Scientist: The target is an NHLP leader peptide domain-containing protein from Chryseobacterium.

Target sequence: MKLTEEQRKGQRILFKIIREAWENESFKKALIDNPEETISKFLGQKIPFRKKIIVTDQSNQDYLYINIPIKPNDKDVDDHLFNE

Starting minibinder sequence: SLSKKEKLKKRVSIRLKQFLQNNYGGFGESDEVKVVLPNPETLRFNLRFYAKDMSKEELEILKEGVREYFEDEKDLKPDVEIMEEVIDEVMKEQ

Predicted structure:
């Protein structure tokens, strides 16, 4: 799956956040409790989030987490990645 | 109109996107923002669920899509290997 440059920037930020949460338990707790403030501090800029951020910690290997997706609409060529 | 291969690539891409968003998250791509801290067994189970009804052609596209998505994230190569293993296992079951 090829990504646009804007999508790549978002992906890099996502994995930077995940890596920090893996290495820093205090950051992980702050990220779960107050994600918007924690991410803004981590990136050094105020991020205008349009929707509330949800952080889910599935890293406990004692559990299998079943993630129920939105029903796929792959019959038509509707691309959920295209924005206006 | 789109060729058969282009239609398959789009269909696989939609499913791969949903898997990735639910198992790693998505940031800055839409109005929804998630951050997910994954684990290997959850990745295996959830990917197999998407892959089990795919054709061999779709599974090859899925494997290439995973490689492309993670191409800049070199430290996640173990995760890519898990996903490739699941896809290969499903291909053998076809």
């Amino acid at each position: 799956m090829k990504l646009t440059e804007e999508q790549r920037k978002g992906q890099r930020i996502l994995f930077k956040i995940i890596r920090e949460a893996w290495e820093n338990e205090s950051f992980k707790k702050a990220l779960i409790d107050n994600p918007e403030e924690t991410i803004s501090k981590f990136l050094g800029q105020k991020i205008p989030f349009r929707k509330k951020i949800i952080v889910t910690d599935q890293s406990n290997q004692d559990y299998l987490y079943i993630n129920i997706p939105i029903k796929p609409n792959d019959k038509d060529v509707d691309d959920h990645l295209f924005n206006e | 109109s789109l060729s058969k291969k282009e239609k398959l690539k789009k269909r696989v891409s939609i499913r791969l996107k949903q898997f990735l968003q639910n198992n790693y998250g998505g940031f800055g791509e839409s109005d929804e923002v998630k951050v997910v801290l994954p684990n290997p067994e959850t990745l295996r189970f959830n990917l197999r669920f998407y892959a089990k009804d795919m054709s061999k052609e779709e599974l090859e596209i899925l494997k290439e899509g995973v490689r492309e998505y993670f191409e800049d994230e070199k430290d996640l190569k173990p995760d890519v290997e898990i996903m490739e293993e699941v896809i290969d296992e499903v291909m053998k079951e076809q």

Colleague: The structures and effects on binding are all computed, not measured, and may be mistaken.

Scientist: What happens with proline in place of Asn39 and lysine in place of Glu71, both in binder loops?

Colleague: That candidate is expected to be a much weaker binder. Asn39 hydrogen-bonds to the target backbone at Gln58 and Tyr63, and Glu71 forms a salt bridge with target Arg8. The new complex cannot be modelled reliably, but proline cannot supply those hydrogen bonds, and lysine could repel the arginine. Either may be responsible. The starting design remains the parent sequence.

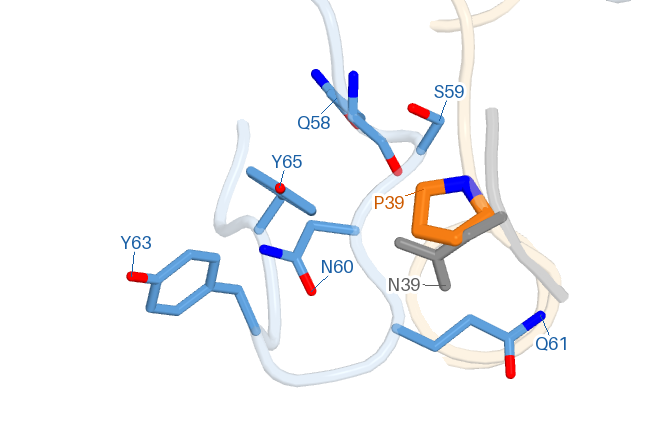
Proline in place of Asn39 is shown near target Gln58, Ser59 and Tyr63, with the old side chain gray, the new one orange and target residues blue. Each close-up shows one of several predicted models, with close polar atoms joined by dashes; a bond that most other predictions lack is treated as absent in the text.

Scientist: And valine in place of Leu37 in the binder's strand, with leucine in place of Phe45 in its second helix?

Colleague: These are predicted to impair binding severely. Leu37 nestles against target Ile18, Ala21, Lys28 and Asp57, while Phe45 lies on target Leu64 and Ile66. No dependable arrangement emerges for the candidate. Both replacements are hydrophobic but smaller, so either could leave a gap.

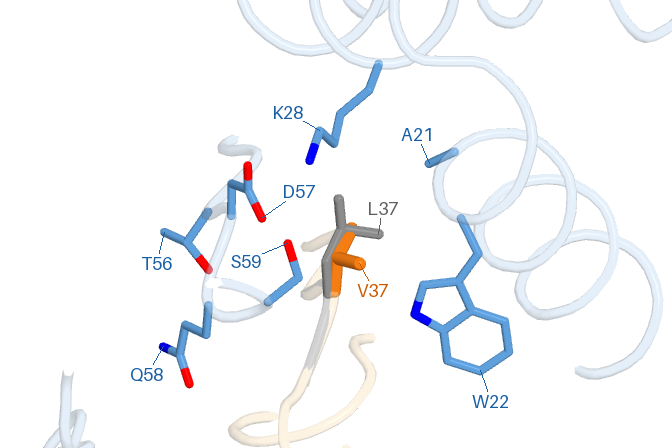
Valine in place of Leu37 is shown with target Ala21, Lys28 and Asp57.

Scientist: What about leucine in place of Lys10 in the first helix and histidine in place of Asp79 in the fourth?

Colleague: The predicted effect is positive, and this becomes the parent sequence. Neither old residue has a lasting target contact, whereas Leu10 meets target Val77 and His79 rests against target Trp22. Trading charges for an aliphatic chain and a ring plausibly suits those nonpolar partners. Contacts also shift elsewhere, and neither change can take sole credit.

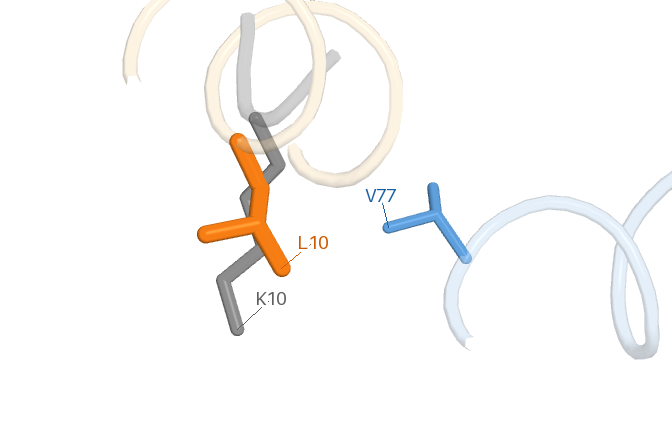
Leucine in place of Lys10 is shown beside target Val77.

Scientist: How does tyrosine in place of Leu16, in the first helix, fare?

Colleague: It is predicted to destabilize the complex, so leucine stays. Leu16 only grazes target Met1, and tyrosine engages it more fully. However, binder Gly65 loses its backbone hydrogen bond to that methionine, and binder Tyr69 loses its packing there. The larger ring seems to displace more than it adds.

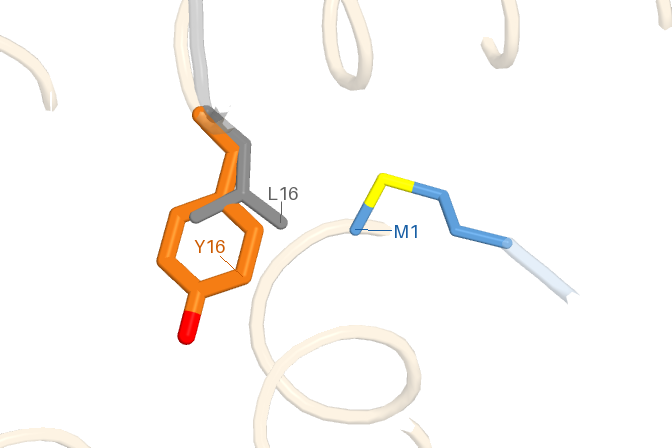
Tyrosine in place of Leu16 is shown beside target Met1.

Scientist: And arginine in place of Pro40, in the second helix?

Colleague: That is predicted to be neutral and is not kept. Proline brushes target Gln61, and arginine finds no steady partner. Binder Asn39 loses some packing, but position 40 itself appears to contribute little.

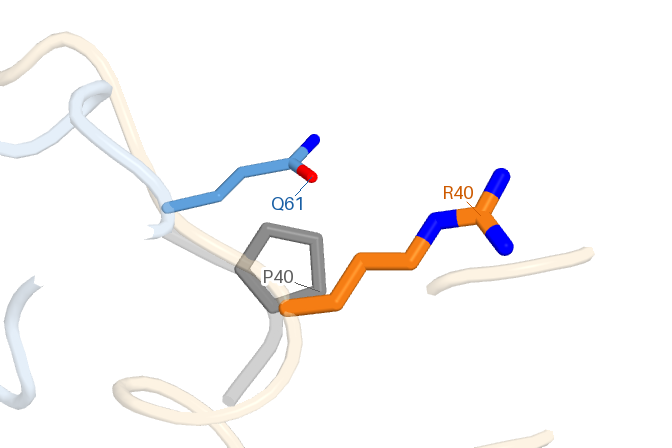
Arginine in place of Pro40 is shown near target Gln61.

Scientist: Suppose the strand has alanine in place of Val35 and methionine in place of Val36.

Colleague: The predicted effect is strongly negative. Val35 touches target Leu14 and pairs its backbone with target Ile54 and Thr56, while Val36 lies against target Gln58. The candidate's placement is too uncertain to read new contacts. Valine's branched side chain favors an extended backbone, so losing both may undermine the strand pairing as well as the packing.

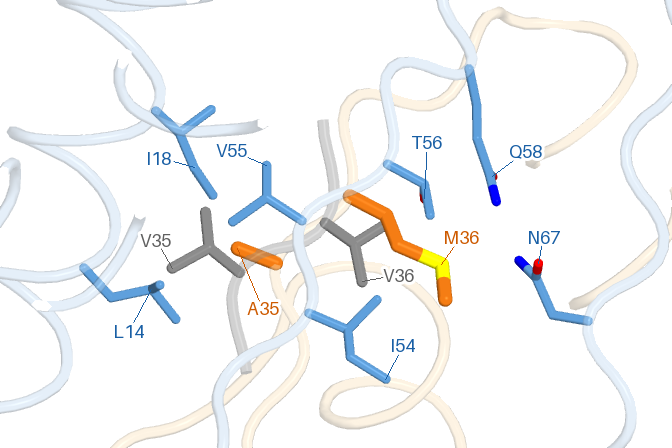
Alanine in place of Val35 and methionine in place of Val36 are shown with target Leu14, Ile54, Thr56 and Gln58.

Scientist: What of phenylalanine in place of Leu37, with lysine in place of Met91 in the fourth helix?

Colleague: This pair is predicted to be highly deleterious, and it yields no trustworthy bound structure. Met91 has no persistent target contact, so suspicion falls on the ring, which may crowd leucine's site by target Ile18 and Ala21. Lysine could also disturb the binder's own fold.

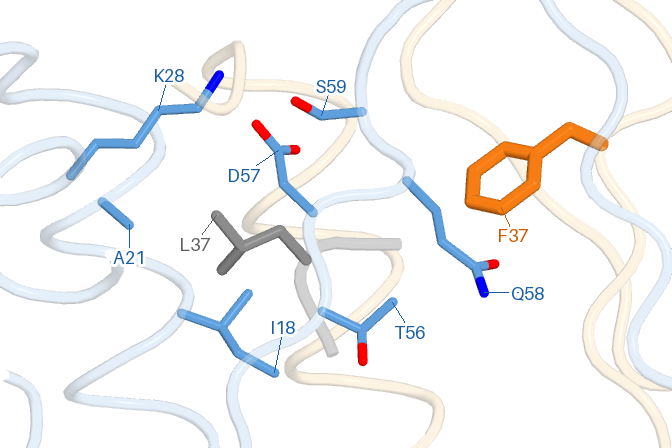
Phenylalanine in place of Leu37 is overlaid on the earlier design's pose, with target Ile18, Ala21, Lys28 and Asp57.

Scientist: And serine in place of Ile14 in the first helix, with arginine in place of Lys34 in the strand?

Colleague: Predicted binding is essentially unchanged, so the parent sequence stands. Serine gives up a glancing contact with target Val77. Arginine, like lysine, only skims target Leu14 and Ile54. Neither side chain seems to bear much of the interface.

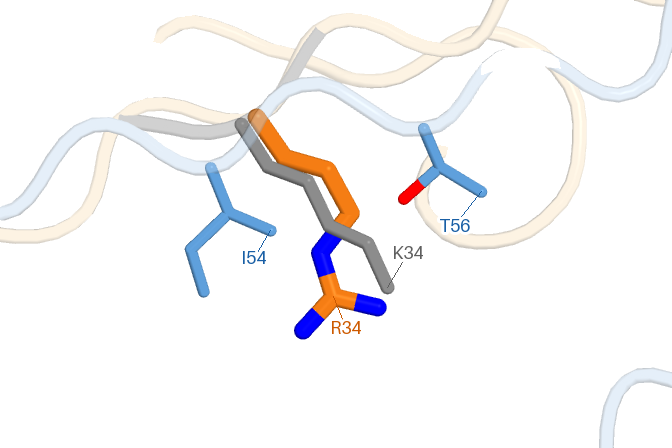
Arginine in place of Lys34 is shown with target Ile54 and Thr56.

Scientist: What follows from leucine in place of Asn23 in the first helix and proline in place of Leu76 in a loop?

Colleague: They are predicted to destabilize the complex greatly. Asn23 hydrogen-bonds to target Asn67, which leucine's side chain cannot do. Leu76 covers target Phe15 and Trp22, and proline loses that packing. Binder Asn22 also lets go of target Asn67. New contacts with target Val77 and Leu81 apparently cannot offset the combined losses.

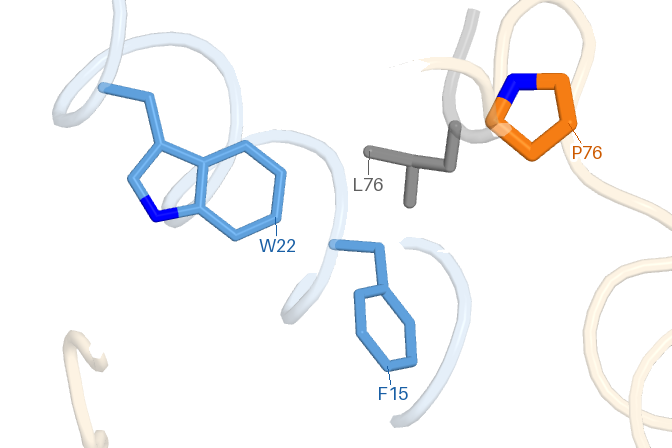
Proline in place of Leu76 is shown with target Phe15 and Trp22.

Scientist: How about phenylalanine in place of both Lys4 and Tyr24, in the first helix?

Colleague: That candidate is expected to be a weaker binder and is set aside. Phe4 reaches target Phe82, where lysine had no stable partner, and Phe24 keeps tyrosine's contact with target Phe15. These local contacts do not explain the decline, although binder Glu32 and Asn39 lose packing elsewhere.

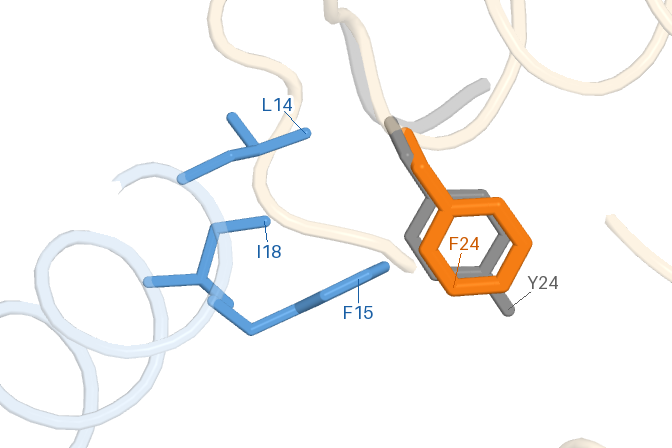
Phenylalanine in place of Tyr24 is shown with target Leu14, Phe15 and Ile18.

Scientist: What does serine in place of Thr42 do in the second helix?

Colleague: It is predicted to improve binding, and it joins Leu10 and His79 in the parent sequence. Both threonine and serine lie against target Tyr65 and hydrogen-bond to its backbone, so the contacts offer no explanation. Perhaps dropping the methyl group eases a tight fit while preserving the hydroxyl.

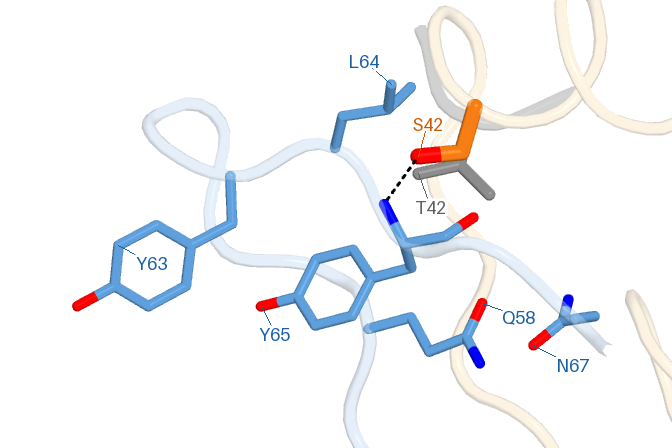
Serine in place of Thr42 is shown with target Leu64, Tyr65 and Asn67.

Scientist: And glycine in place of Ser1 with glutamate in place of Asp72, both in loops?

Colleague: The predicted effect is neutral, and neither is retained. Position 1 has no regular target contact either way. Asp72 forms a salt bridge with target Arg8, and the longer glutamate also reaches target Arg12. The extra pairing may earn little because water competes for surface charges.

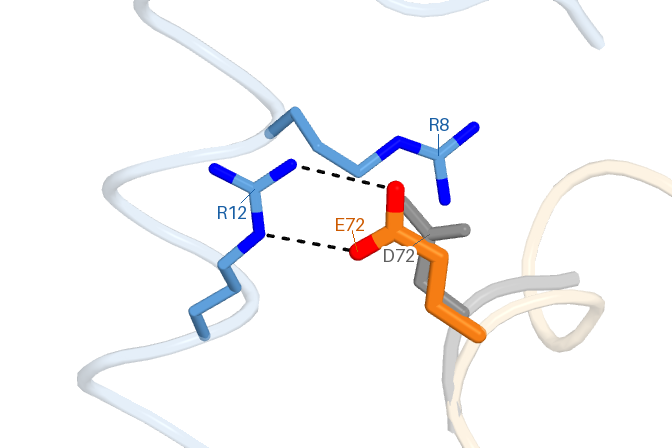
Glutamate in place of Asp72 is shown with target Arg8 and Arg12.

Scientist: What about serine in place of Asn22 in the first helix and valine in place of Glu73 in a loop?

Colleague: Binding is expected to stay about the same, so the parent sequence holds. Position 22 bonds to target Asn67 through its backbone, which serine preserves. Valine loses the salt bridge to target Arg19 but keeps contact with target Phe15 and adds target Gln11, possibly an even trade.

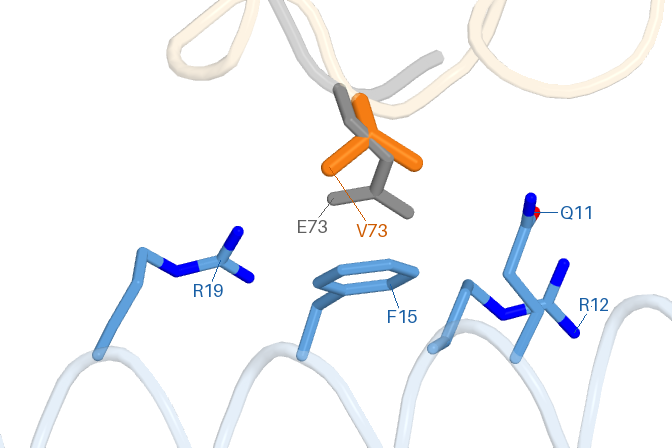
Valine in place of Glu73 is shown with target Gln11, Phe15 and Arg19.

Scientist: Take serine in place of Leu37, with isoleucine in place of Tyr69 in the third helix.

Colleague: A far weaker binder is expected, with no credible model of the complex. Small, polar serine would poorly replace leucine against target Ile18 and Ala21. Tyr69 spreads across target Met1, Leu3, Gln11 and Phe15, a span isoleucine probably cannot cover. Either loss could matter.

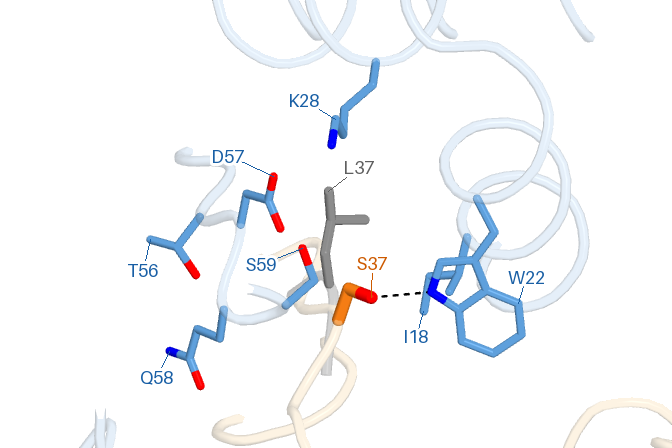
Serine in place of Leu37 is shown with target Ile18, Lys28 and Asp57.

Scientist: What does phenylalanine in place of Tyr24 do alone?

Colleague: It is predicted to be neutral and is not adopted here. Either ring contacts target Phe15, so the hydroxyl looks dispensable. Backbone hydrogen bonds appear elsewhere, to target Lys51 and Lys52, without evident benefit. This points toward Phe4 in the earlier pairing, though that parent sequence still had Thr42.

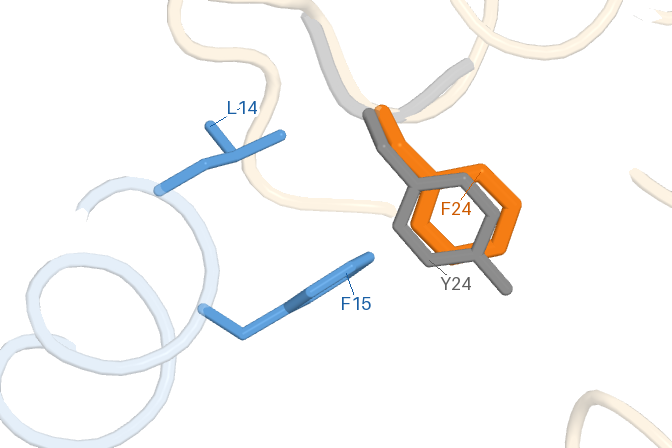
Phenylalanine in place of Tyr24 is shown beside target Leu14 and Phe15.

Scientist: And proline in place of both Ser30, in a loop, and Leu37, in the strand?

Colleague: That is predicted to impair binding sharply, and the binder cannot be placed with confidence. Ser30 has no settled target contact, but Leu37 both packs and pairs its backbone with target Thr56 and Gln58. Proline lacks the amide hydrogen used in strand pairing, a likely cause, though stiffening the loop may contribute.

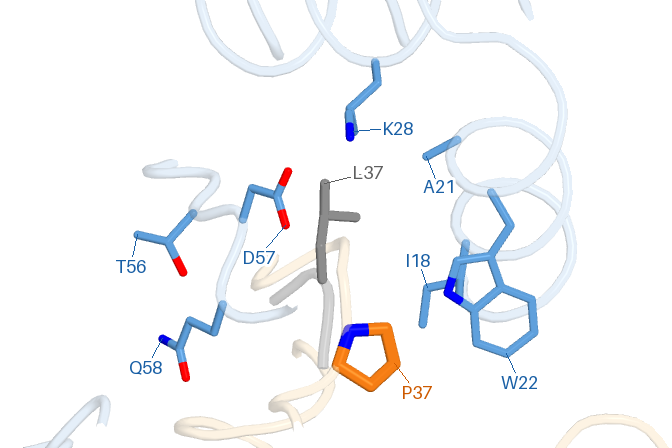
Proline in place of Leu37 is shown with target Ile18, Ala21, Thr56 and Gln58.

Scientist: How about methionine in place of Gly25 in a loop, with phenylalanine in place of Asn46 in the second helix?

Colleague: The predicted effect is very negative, leaving the new contacts uncertain. Asn46 hydrogen-bonds to the target backbone at Tyr65 and Asn67, which a phenyl ring cannot do. Gly25 sits at the edge of target Leu14, where methionine might crowd or restrict the loop. The two effects cannot be separated.

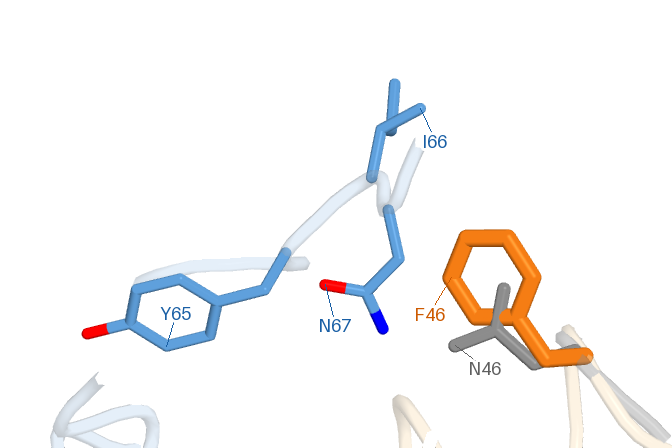
Phenylalanine in place of Asn46 is shown with target Tyr65, Ile66 and Asn67.

Scientist: What happens with arginine in place of Glu73, reversing that loop residue's charge?

Colleague: It is predicted to leave binding about level, and glutamate stays. The salt bridge to target Arg19 gives way to like charges near target Arg8 and Arg19. However, the new arginine hydrogen-bonds to target Gln11 and lies along target Arg12 and Phe15, which may compensate. As with valine, the salt bridge looks replaceable.

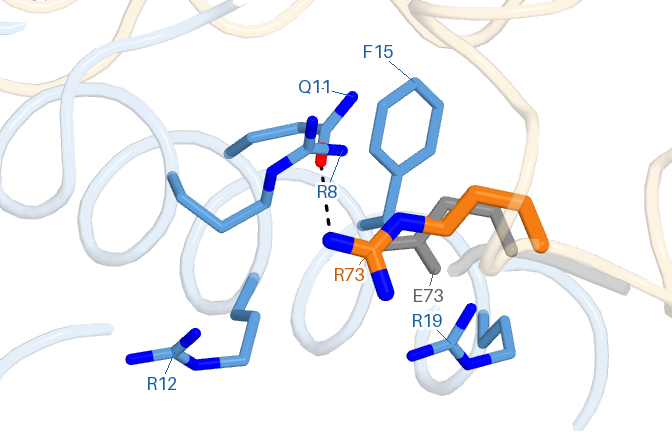
Arginine in place of Glu73 is shown with target Arg8, Gln11, Arg12, Phe15 and Arg19.

Scientist: And phenylalanine in place of both Tyr24 and the loop residue Leu76?

Colleague: This candidate is predicted to stabilize the complex, and both changes are kept. Phe76 retains leucine's contacts with target Phe15 and Trp22 and adds target Ile18. Phe24 leaves target Phe15 and only brushes target Leu14 and Ile18, while binder Glu71 loses its salt bridge to target Arg8. Since Phe24 alone is neutral in the same parent sequence, the gain probably comes from Phe76 covering this hydrophobic patch more fully, though the two may cooperate.

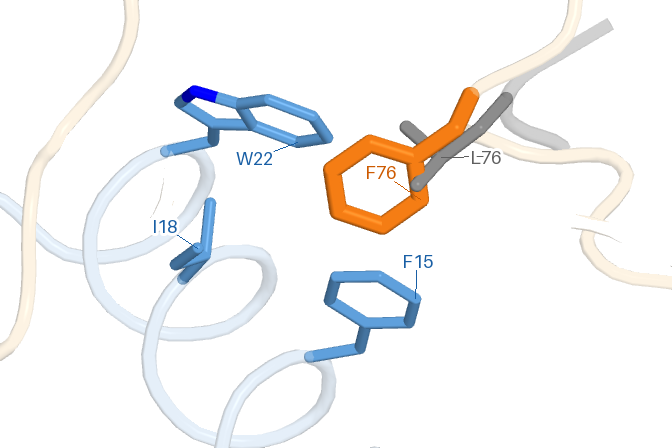
Phenylalanine in place of Leu76 is shown with target Phe15, Ile18 and Trp22.

Scientist: Which design is best overall?

Colleague: That one, carrying Leu10, Phe24, Ser42, Phe76 and His79. It is expected to be a much stronger binder than the starting design, and its interface is modelled with confidence.

Final sequence: SLSKKEKLKLRVSIRLKQFLQNNFGGFGESDEVKVVLPNPESLRFNLRFYAKDMSKEELEILKEGVREYFEDEKDFKPHVEIMEEVIDEVMKEQ

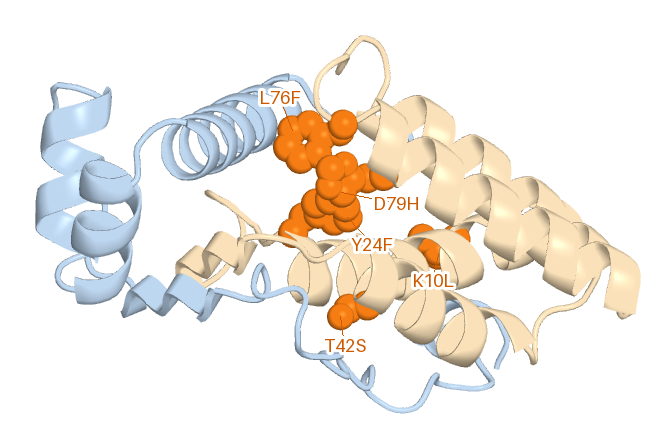
The whole final complex is shown with the target pale blue, the binder pale orange and the side chains that differ from the start as orange spheres.

Scientist: So what does this target want from a binder?

Colleague: The predictions favor a binder strand that pairs with the target backbone from Lys52 to Ser59, with valines at binder positions 35 and 36 and leucine at 37. Every candidate replacing that leucine is predicted to bind far more weakly, although each carries another change too.

They also favor hydrophobic cover for the target helix bearing Phe15, Ile18 and Trp22, supplied by the rings of binder Tyr69, Phe70, Phe76 and His79. The target loop from Tyr63 to Asn67 suits compact hydrogen-bonding side chains, namely binder Asn23, Asn39, Ser42 and Asn46, with Phe45 packing alongside.

The models argue against proline at binder positions 37, 39 or 76 and against hydrophobic replacements for those asparagines, though this evidence also comes from paired changes. Tyrosine at binder position 16 is disfavored, and adjusting salt bridges at 72 and 73 brings no predicted gain. A new contact seems worthwhile mainly when the strand pairing, the loop hydrogen bonds and the hydrophobic cover all survive.